The binder covers a patch of bacterial agmatinase where helices meet loops, mixing exposed backbone, tyrosines and charged side chains beside the C-terminal tail. It is a 73-residue minibinder that makes most of its contacts through its second helix.

Target sequence: MTPQEIRSRFGGDEVPATSLADADIVILPLCYESASSYGTGSKHGPSHILNASIQLERIDEETLLDWGLFKIHTMTPLIPEDSPEKAVEQMRKAAGKVIGEGKYLLSLGGDHASSIGPIRAAAEAYPNLGILQVDAHLDLREEWNGSRFNHACVMRRVSEISDISIVQVGIRAFSEQELEVLKTGSNFTTFYAHQIDPVDSAWMEEALAALPDTVYISIDLDGLDPSVIPGTGTPEPGGFSYRQVVELIKKVGGAKNVVAADITELTKIEGFQVSEYTAAKIATKIMIHCFNSNVTRKASL

Starting binder: SEMSDEEIIQLLEALIEIVEAALKEVSAQVEADEAAGDGGASEETKKAKKKRRFMLRPALNRLRKKLFNRLLR

Structure prediction before any mutation:
């Protein structure tokens, strides 16, 4: 059995296994790539992230917490049907079972269309949900390549949810059609990459003020700079540093009730593990700062 | 009448233990109902247990976040 054939839970065998029943945090691998998306390989992103997670050290350098002691359950990967509508519904149902129990959900995509189902499930369980979208792209197309559920349409579909707020950060690539959606919509707050100071984090307080109390974090990895995560389908220059993304996660997790998150759009570059390793590390930062599981003082024996 | 940081931490730890125990109990009841099928509790009673579980887990999460912020700020 090769390492790639090993079904790994997040963190691998050195992390104690946790049943779904006992879990506080559920990782849902969504092995999905829209049929209208060609040649990216993002449907393998969950396995690449899980495999990379085996190499991570358990002690978080900022908090000194051992995330390996969190009650994390990694679900069996979901391989949705080819039909986009059926795939979204399968992913919504799987996410809904976790969220409906009040557990934290971390979904691993897939292309960004993997987020539609989990976001819909979160919105069904939590009123006045806000979306924090970390992304280079608006994803506001009505349709692309014959589908309303393509990766370019994700936030267009999400914007149709009643009472949803969408805060977009890192935006630097979009069409005229998408700009028109922003101009006529009332539920968007957009932070363009060129307006974000590369050092000063004051804009993060504005992003926080635009979010309601309950938040879903959607991380499209192409929101980070290609020098940090080159393994995406559309590597747009001028993106976030790793430390900027971690600081944003930390601020949002500290100030808001983050009920679920996802990480999407990973593609592997053979022989160059930077992208999947960085994605796996970001997953630990979400769990540490947003999901706050199993924090106790040491017991004396 | 203001509590010290240590007293607040101890209160949070005690509340977390209480809510964890309640969540464990109701989760076991929900699992038992699902195993019993239609021969067990009424649908109204099953719904009430699931609603209580859904209320308890986010409450537990909020208490853990408050403890996290005090221990690790």
């Amino acid at each position: 059995m090769t390492p790639q054939e090993i079904r790994s839970r997040f963190g691998g065998d050195e992390v104690p296994a946790t049943s779904l029943a006992d879990a506080d945090i559920v990782i849902l691998p969504l092995c999905y790539e829209s049929a209208s998306s060609y040649g990216t390989g993002s449907k393998h992103g969950p396995s690449h992230i899980l495999n990379a997670s085996i190499q991570l050290e358990r002690i978080d350098e900022e908090t000194l917490l051992d995330w390996g002691l969190f009650k994390i359950h990694t679900m069996t990967p979901l391989i949705p049907e080819d039909s986009p509508e059926k795939a979204v519904e399968q992913m919504r149902k799987a996410a809904g079972k976790v969220i409906g129990e009040g557990k934290y959900l971390l979904s691993l995509g897939g292309d960004h269309a993997s987020s539609i189902g989990p976001i819909r499930a979160a919105a069904e369980a939590y009123p006045n949900l806000g979306i924090l979208q970390v992304d280079a792209h608006l994803d506001l197309r009505e349709e692309w390549n014959g589908s309303r559920f393509n990766h370019a349409c994700v936030m267009r579909r999400v914007s149709e949810i009643s009472d949803i707020s969408i805060v977009q950060v890192g935006i630097r690539a979009f069409s005229e059609q998408e700009l028109e959606v922003l101009k006529t919509g009332s539920n968007f707050t957009t932070f363009y990459a060129h307006q974000i100071d590369p050092v000063d984090s004051a804009w993060m307080e504005e992003a926080l003020a635009a979010l309601p109390d309950t938040v879903y974090i959607s991380i499209d990895l192409d929101g980070l700079d290609p020098s940090v995560i080159p393994g995406t389908g559309t590597p747009e220059p001028g993106g976030f540093s790793y430390r900027q993304v971690v600081e944003l996660i930390k601020k949002v997790g500290g100030a808001k009730n983050v009920v679920a998150a996802d990480i999407t759009e990973l593609t592997k570059i053979e022989g160059f593990q930077v992208s999947e390793y960085t994605a796996a590390k970001i997953a630990t930062k979400i769990m540490i700062h947003c999901f706050n599981s199993n924090v106790t003082r040491k017991a004396s024996l | 009448s203001e509590m010290s940081d240590e007293e607040i931490i101890q209160l949070l730890e005690a509340l977390i233990e209480i809510v964890e125990a309640a969540l464990k109990e109701v989760s076991a009841q929900v699992e038992a109902d699902e195993a019993a099928g239609d021969g067990g509790a009424s649908e109204e009673t099953k719904k009430a247990k699931k609603k209580r579980r859904f209320m308890l887990r986010p409450a537990l999460n909020r208490l853990r976040k408050k403890l996290f912020n005090r221990l690790l700020r």

All structures and effects on binding here are a prediction model's presumably reasonable guesses, not measurements. Each trial modifies the reference, the best design so far, which is at first the starting binder. Residues belong to the binder unless marked as the target's.

## Trial 1

In helix 1, E6 forms a salt bridge with target R297, while E31 only grazes target A21. What do E6Y and E31K do?

Prediction: The pair comes out behind, with no reliable placement on the target. Tyrosine cannot replace glutamate's charge, a plausible cause, although E31K may contribute.

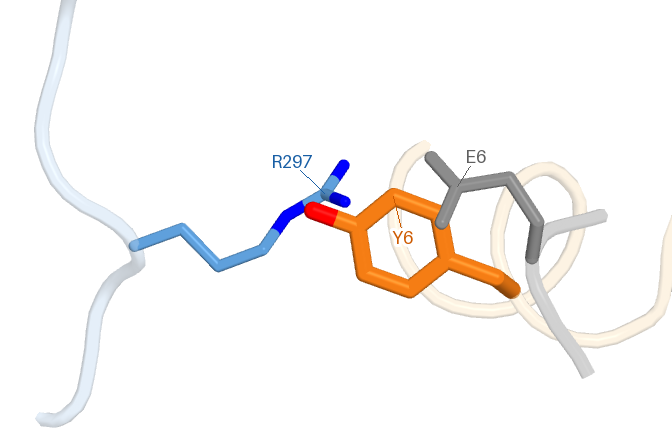
E6Y overlaid on the reference pose near target R297, with the old side chain gray, the new one orange and the target blue. The close-ups each come from a single predicted structure, whose polar contacts are dashed; the text goes by what most predictions agree on, which may be fewer bonds.

## Trial 2

E6 and E13, both in helix 1, pair with target R297. How do E6A and E13L fare?

Prediction: The effect is negative, and the binder's position becomes uncertain. Two nonpolar side chains presumably leave the arginine without its charge partners.

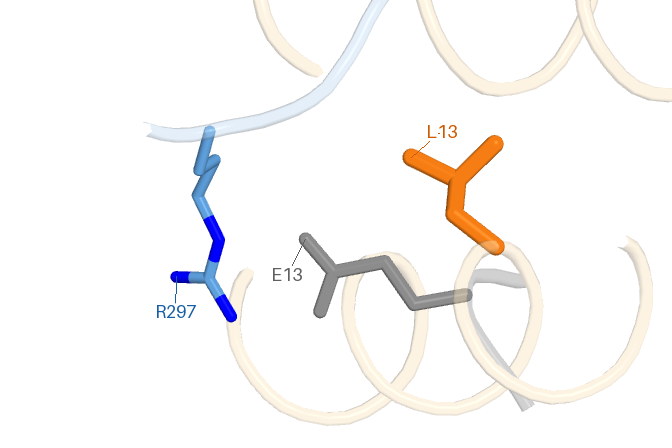
E13L overlaid on the reference pose beside target R297.

## Trial 3

E13 pairs with target R297, and R64 in helix 2 with target D24, near target K71. What follows from E13L and R64K?

Prediction: A loss, with no dependable pose. Lysine keeps the charge but lacks arginine's forked hydrogen-bonding group, so both salt bridges may suffer.

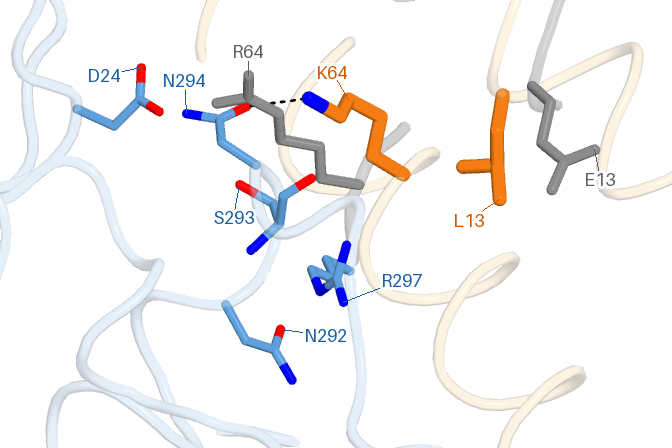
R64K and E13L with target D24, N292 and R297.

## Trial 4

E6 bridges to target R297, and E31 brushes target A21. What about the polar substitutions E6T and E31Q?

Prediction: They are expected to destabilize the complex, whose arrangement is left unresolved. Polarity alone may not replace the charge at position 6.

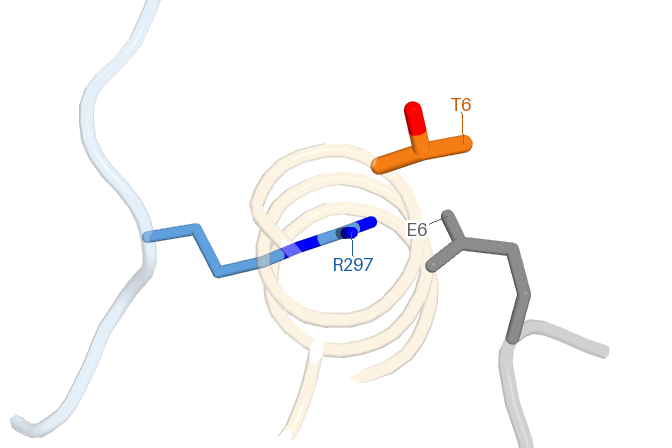
E6T overlaid on the reference pose near target R297.

## Trial 5

R57 in helix 2 pairs with target D24 and lies against target G102 and K103, while E6 and E13 share target R297. How do E6D, E13Q and R57E compare?

Prediction: The variant falls behind and cannot be placed reliably. E57 could repel target D24, while shortening one helix 1 acid and neutralizing the other could add to the cost.

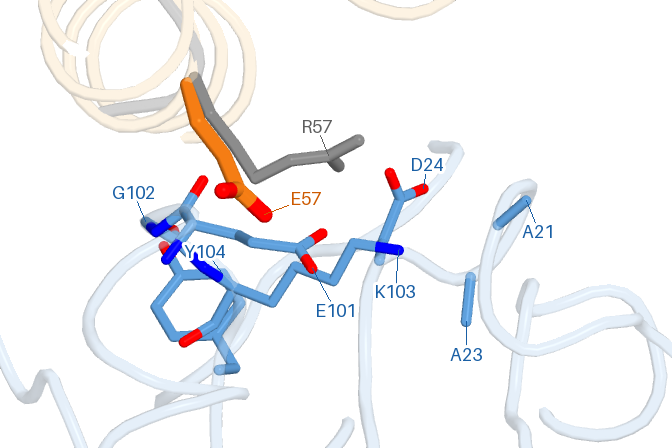
R57E overlaid on the reference pose among target D24, G102 and K103.

## Trial 6

E6 pairs with target R297, and R53 in helix 2 rests against target E101. What is the effect of E6F and R53K?

Prediction: Negative, with no trustworthy pose. Every E6 substitution so far has accompanied a loss, suggesting that glutamate's charge and reach matter, though none came alone.

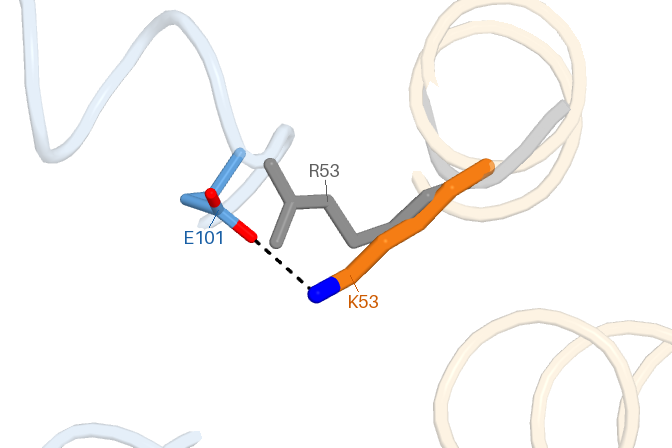
R53K beside target E101.

## Trial 7

Late in helix 2, K65 hydrogen-bonds to the backbone of target G253 and K256, and L71 touches target R297. What do K65R and L71A bring?

Prediction: A gain, and both enter the reference. The binder shifts: R65 bonds to the backbone of target G253 and H289, and A71 meets target K298. R62, R64 and L67 pick up target N257, S293 and V295 respectively, while L72 leaves target L65. The benefit may come from this reseating as a whole.

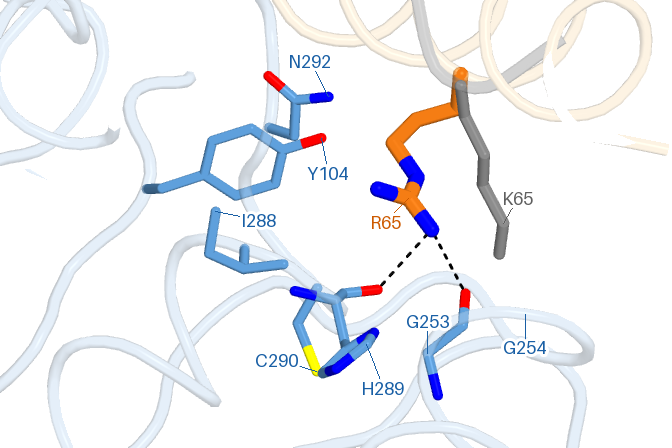
K65R among target G253, H289 and C290.

## Trial 8

F54 lies across target G100, G102, A125 and Y126, and R57 now bonds to the backbone of target E101. How do F54I and R57Y fare?

Prediction: They come out far behind, without a reliable pose. Branched isoleucine probably covers the glycine-rich surface less well than a flat ring, and tyrosine gives up arginine's charge.

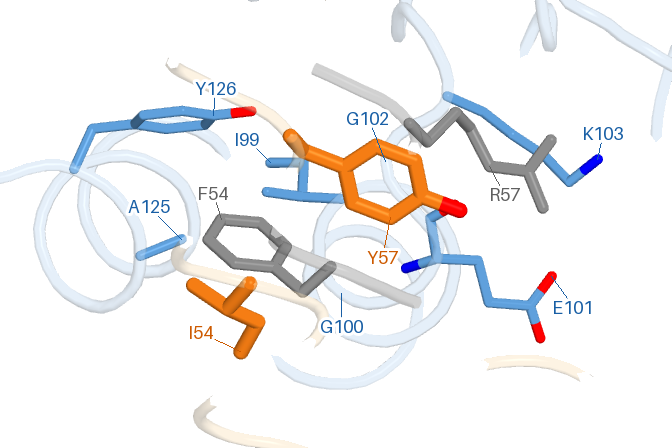
F54I and R57Y with target G100, E101, G102 and Y126.

## Trial 9

Midway along helix 2, P58 touches target G102, while N61 bonds to that glycine's backbone and contacts target Y104. What happens with P58W and N61Y?

Prediction: A large loss, and the placement becomes uncertain. Two bulky rings may not fit where the helix runs so close to the target backbone.

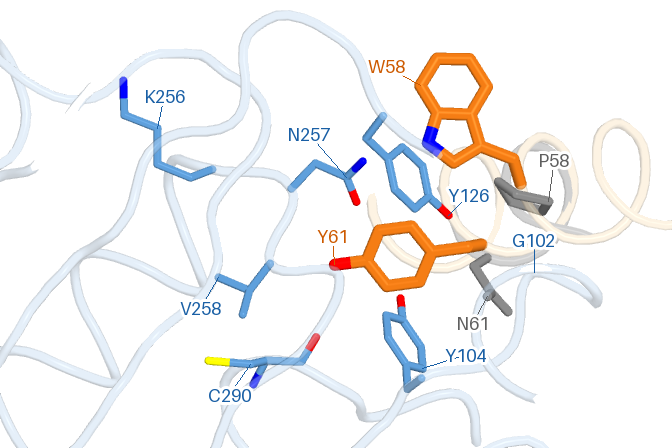
N61Y and P58W overlaid on the reference pose near target G102, Y104 and Y126.

## Trial 10

E13 has no consistent contact in this reference, whereas N61 engages target G102 and Y104. What do E13R and N61H do?

Prediction: They are expected to destabilize the complex greatly, leaving no clear pose. Histidine may miss asparagine's backbone hydrogen bond, and R13 might repel target R297.

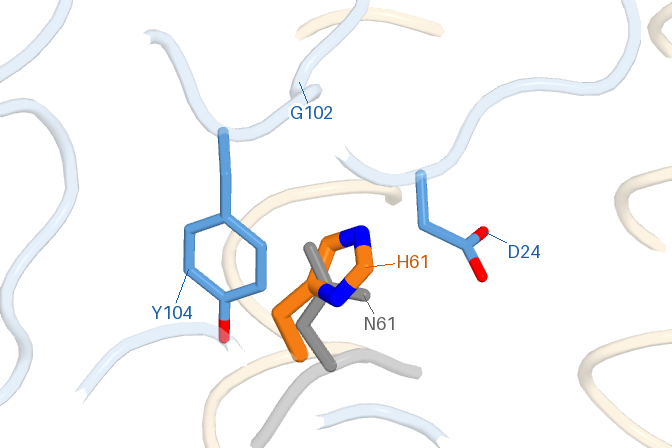
N61H overlaid on the reference pose near target D24, G102 and Y104.

## Trial 11

P58 sits against target G102, and R65 bonds to the backbone of target G253 and H289. How do P58V and R65K compare?

Prediction: They come out far ahead and are carried forward. V58 contacts target Y126, and K65 regains the backbone of target G253 and K256. R57 trades its backbone bond for the salt bridge to target D24, and F68 adds target I288. Since lysine merely returns, valine is the likelier cause, perhaps because it adds nonpolar contact and restores the helical backbone NH that proline lacks. It is not tested alone, however.

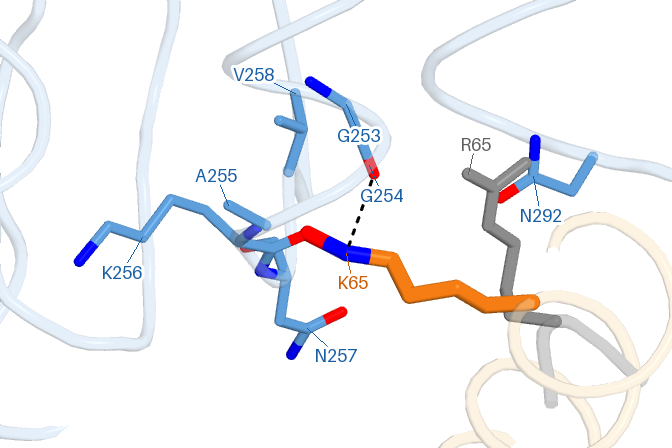
R65K among target G253, K256 and N292.

## Trial 12

F54 covers target G100 to G102, A125 and Y126. R62 pairs with target D213 and touches target N257, while F68 contacts target L65, I288, N292 and V295. What follows from F54M, R62L and F68L?

Prediction: The effect is strongly negative. M54 loses target G102, L62 keeps only target N257, and L68 loses target L65 and I288. Reduced aromatic coverage is a likely cause, though the salt bridge also goes.

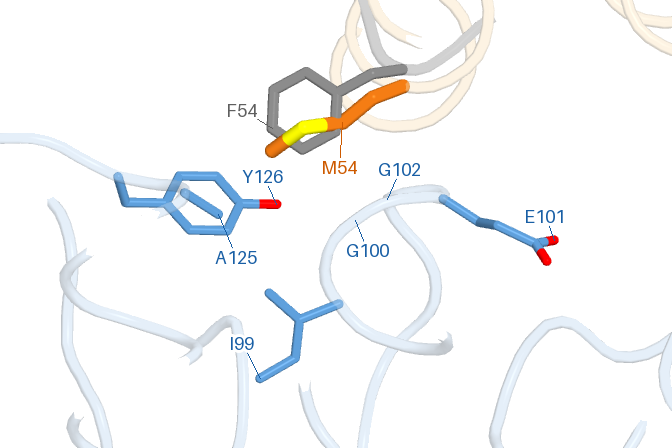
F54M with target G100, G102, A125 and Y126.

## Trial 13

V58 touches target Y126, and R62 engages target D213 and N257. What about V58P and R62P?

Prediction: A large loss, with no dependable placement. Prolines one turn apart probably distort the helix that carries the interface.

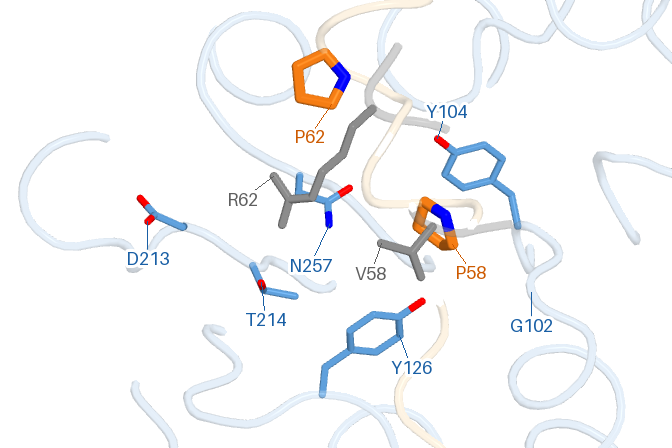
V58P and R62P with target Y126, D213 and N257.

## Trial 14

R57 pairs with target D24, and F68 lies among target L65, I288, N292 and V295. How do R57Q and F68L fare?

Prediction: They come out behind. Q57 retains only target G102, and L68 only target N292. Both the missing salt bridge and the smaller nonpolar surface plausibly contribute.

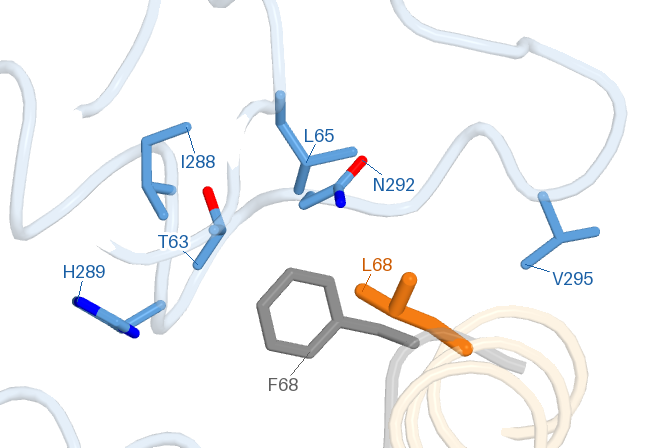
F68L among target L65, I288, N292 and V295.

## Trial 15

R62 engages target D213 and N257, A71 has no consistent partner, and L72 touches target L65. What do R62L, A71L and L72M do?

Prediction: They are expected to stabilize the complex, and all join the reference. L62 keeps target N257, L71 reaches target R297, and M72 spans target T63 and L65. Extra packing at the helix end may outweigh the lost salt bridge. This also hints that the phenylalanine substitutions drove the loss in trial 12.

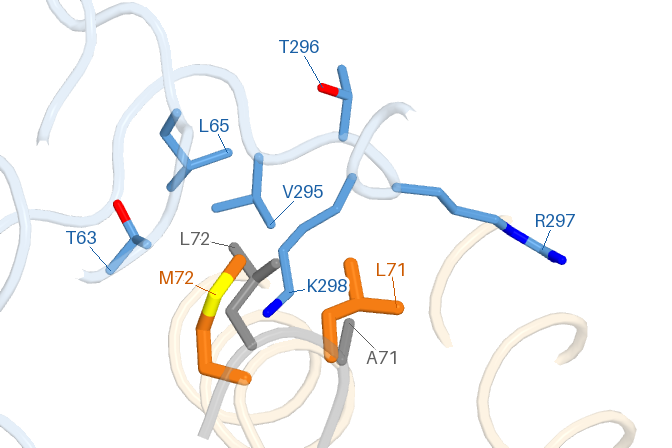
L72M and A71L with target T63, L65 and R297.

## Trial 16

F54 covers the patch around target G100 and Y126, L62 touches target N257, and L67 meets target V295. What follows from F54L, L62R and L67I?

Prediction: The variant falls far behind. L54 keeps only target Y126, and I67 has no steady partner. R62 regains target D213, which apparently cannot offset the lost packing and the broken salt bridges of E6 and R53.

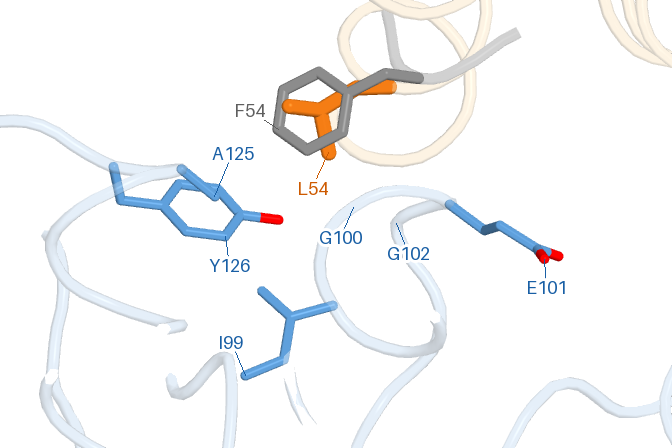
F54L with target G100, G102, A125 and Y126.

## Trial 17

F54 spans target G100 to G102, A125 and Y126, and R64 pairs with target D24. What is the effect of F54Y and R64F?

Prediction: Strongly negative. Y54 loses target A125 and Y126, and F64 lies against target S293 and N294 with no salt bridge. The added hydroxyl may displace the ring, but the lost charge could matter as much.

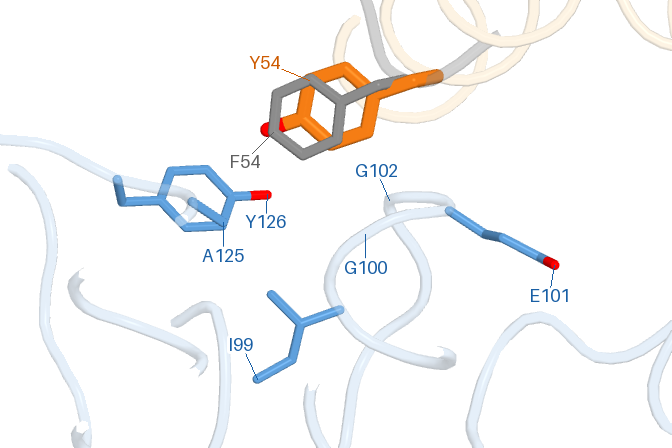
F54Y with target G100, G102, A125 and Y126.

## What the target wants

The best design is that of trial 15, far ahead of the start in the prediction. Its net substitutions are P58V, R62L and L72M.

Final binder: SEMSDEEIIQLLEALIEIVEAALKEVSAQVEADEAAGDGGASEETKKAKKKRRFMLRVALNLLRKKLFNRLMR

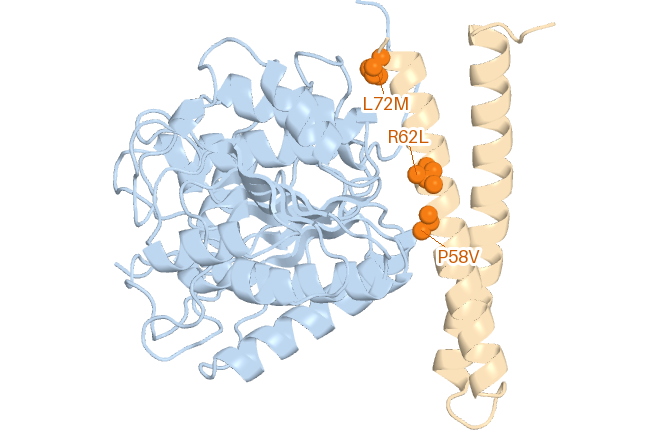
The final complex, with the target pale blue, the binder pale orange and the side chains changed by P58V, R62L and L72M as orange spheres.

The predictions favor a regular second helix with two phenylalanines: F54 across target G100 to G102 and Y126, and F68 against target L65, I288 and V295. Nonpolar V58, L62, L67, L71 and M72 extend the packing, while N61 and K65 offer hydrogen bonds to exposed target backbone. Matching charges are favored too, with R57 and R64 facing target D24, R53 facing target E101, and E6 and E13 facing target R297.

They disfavor replacing either phenylalanine, placing prolines at 58 and 62 or rings at 58 and 61, and removing the partners of target D24 and R297. Because every trial combines substitutions, each preference at a single position remains an inference.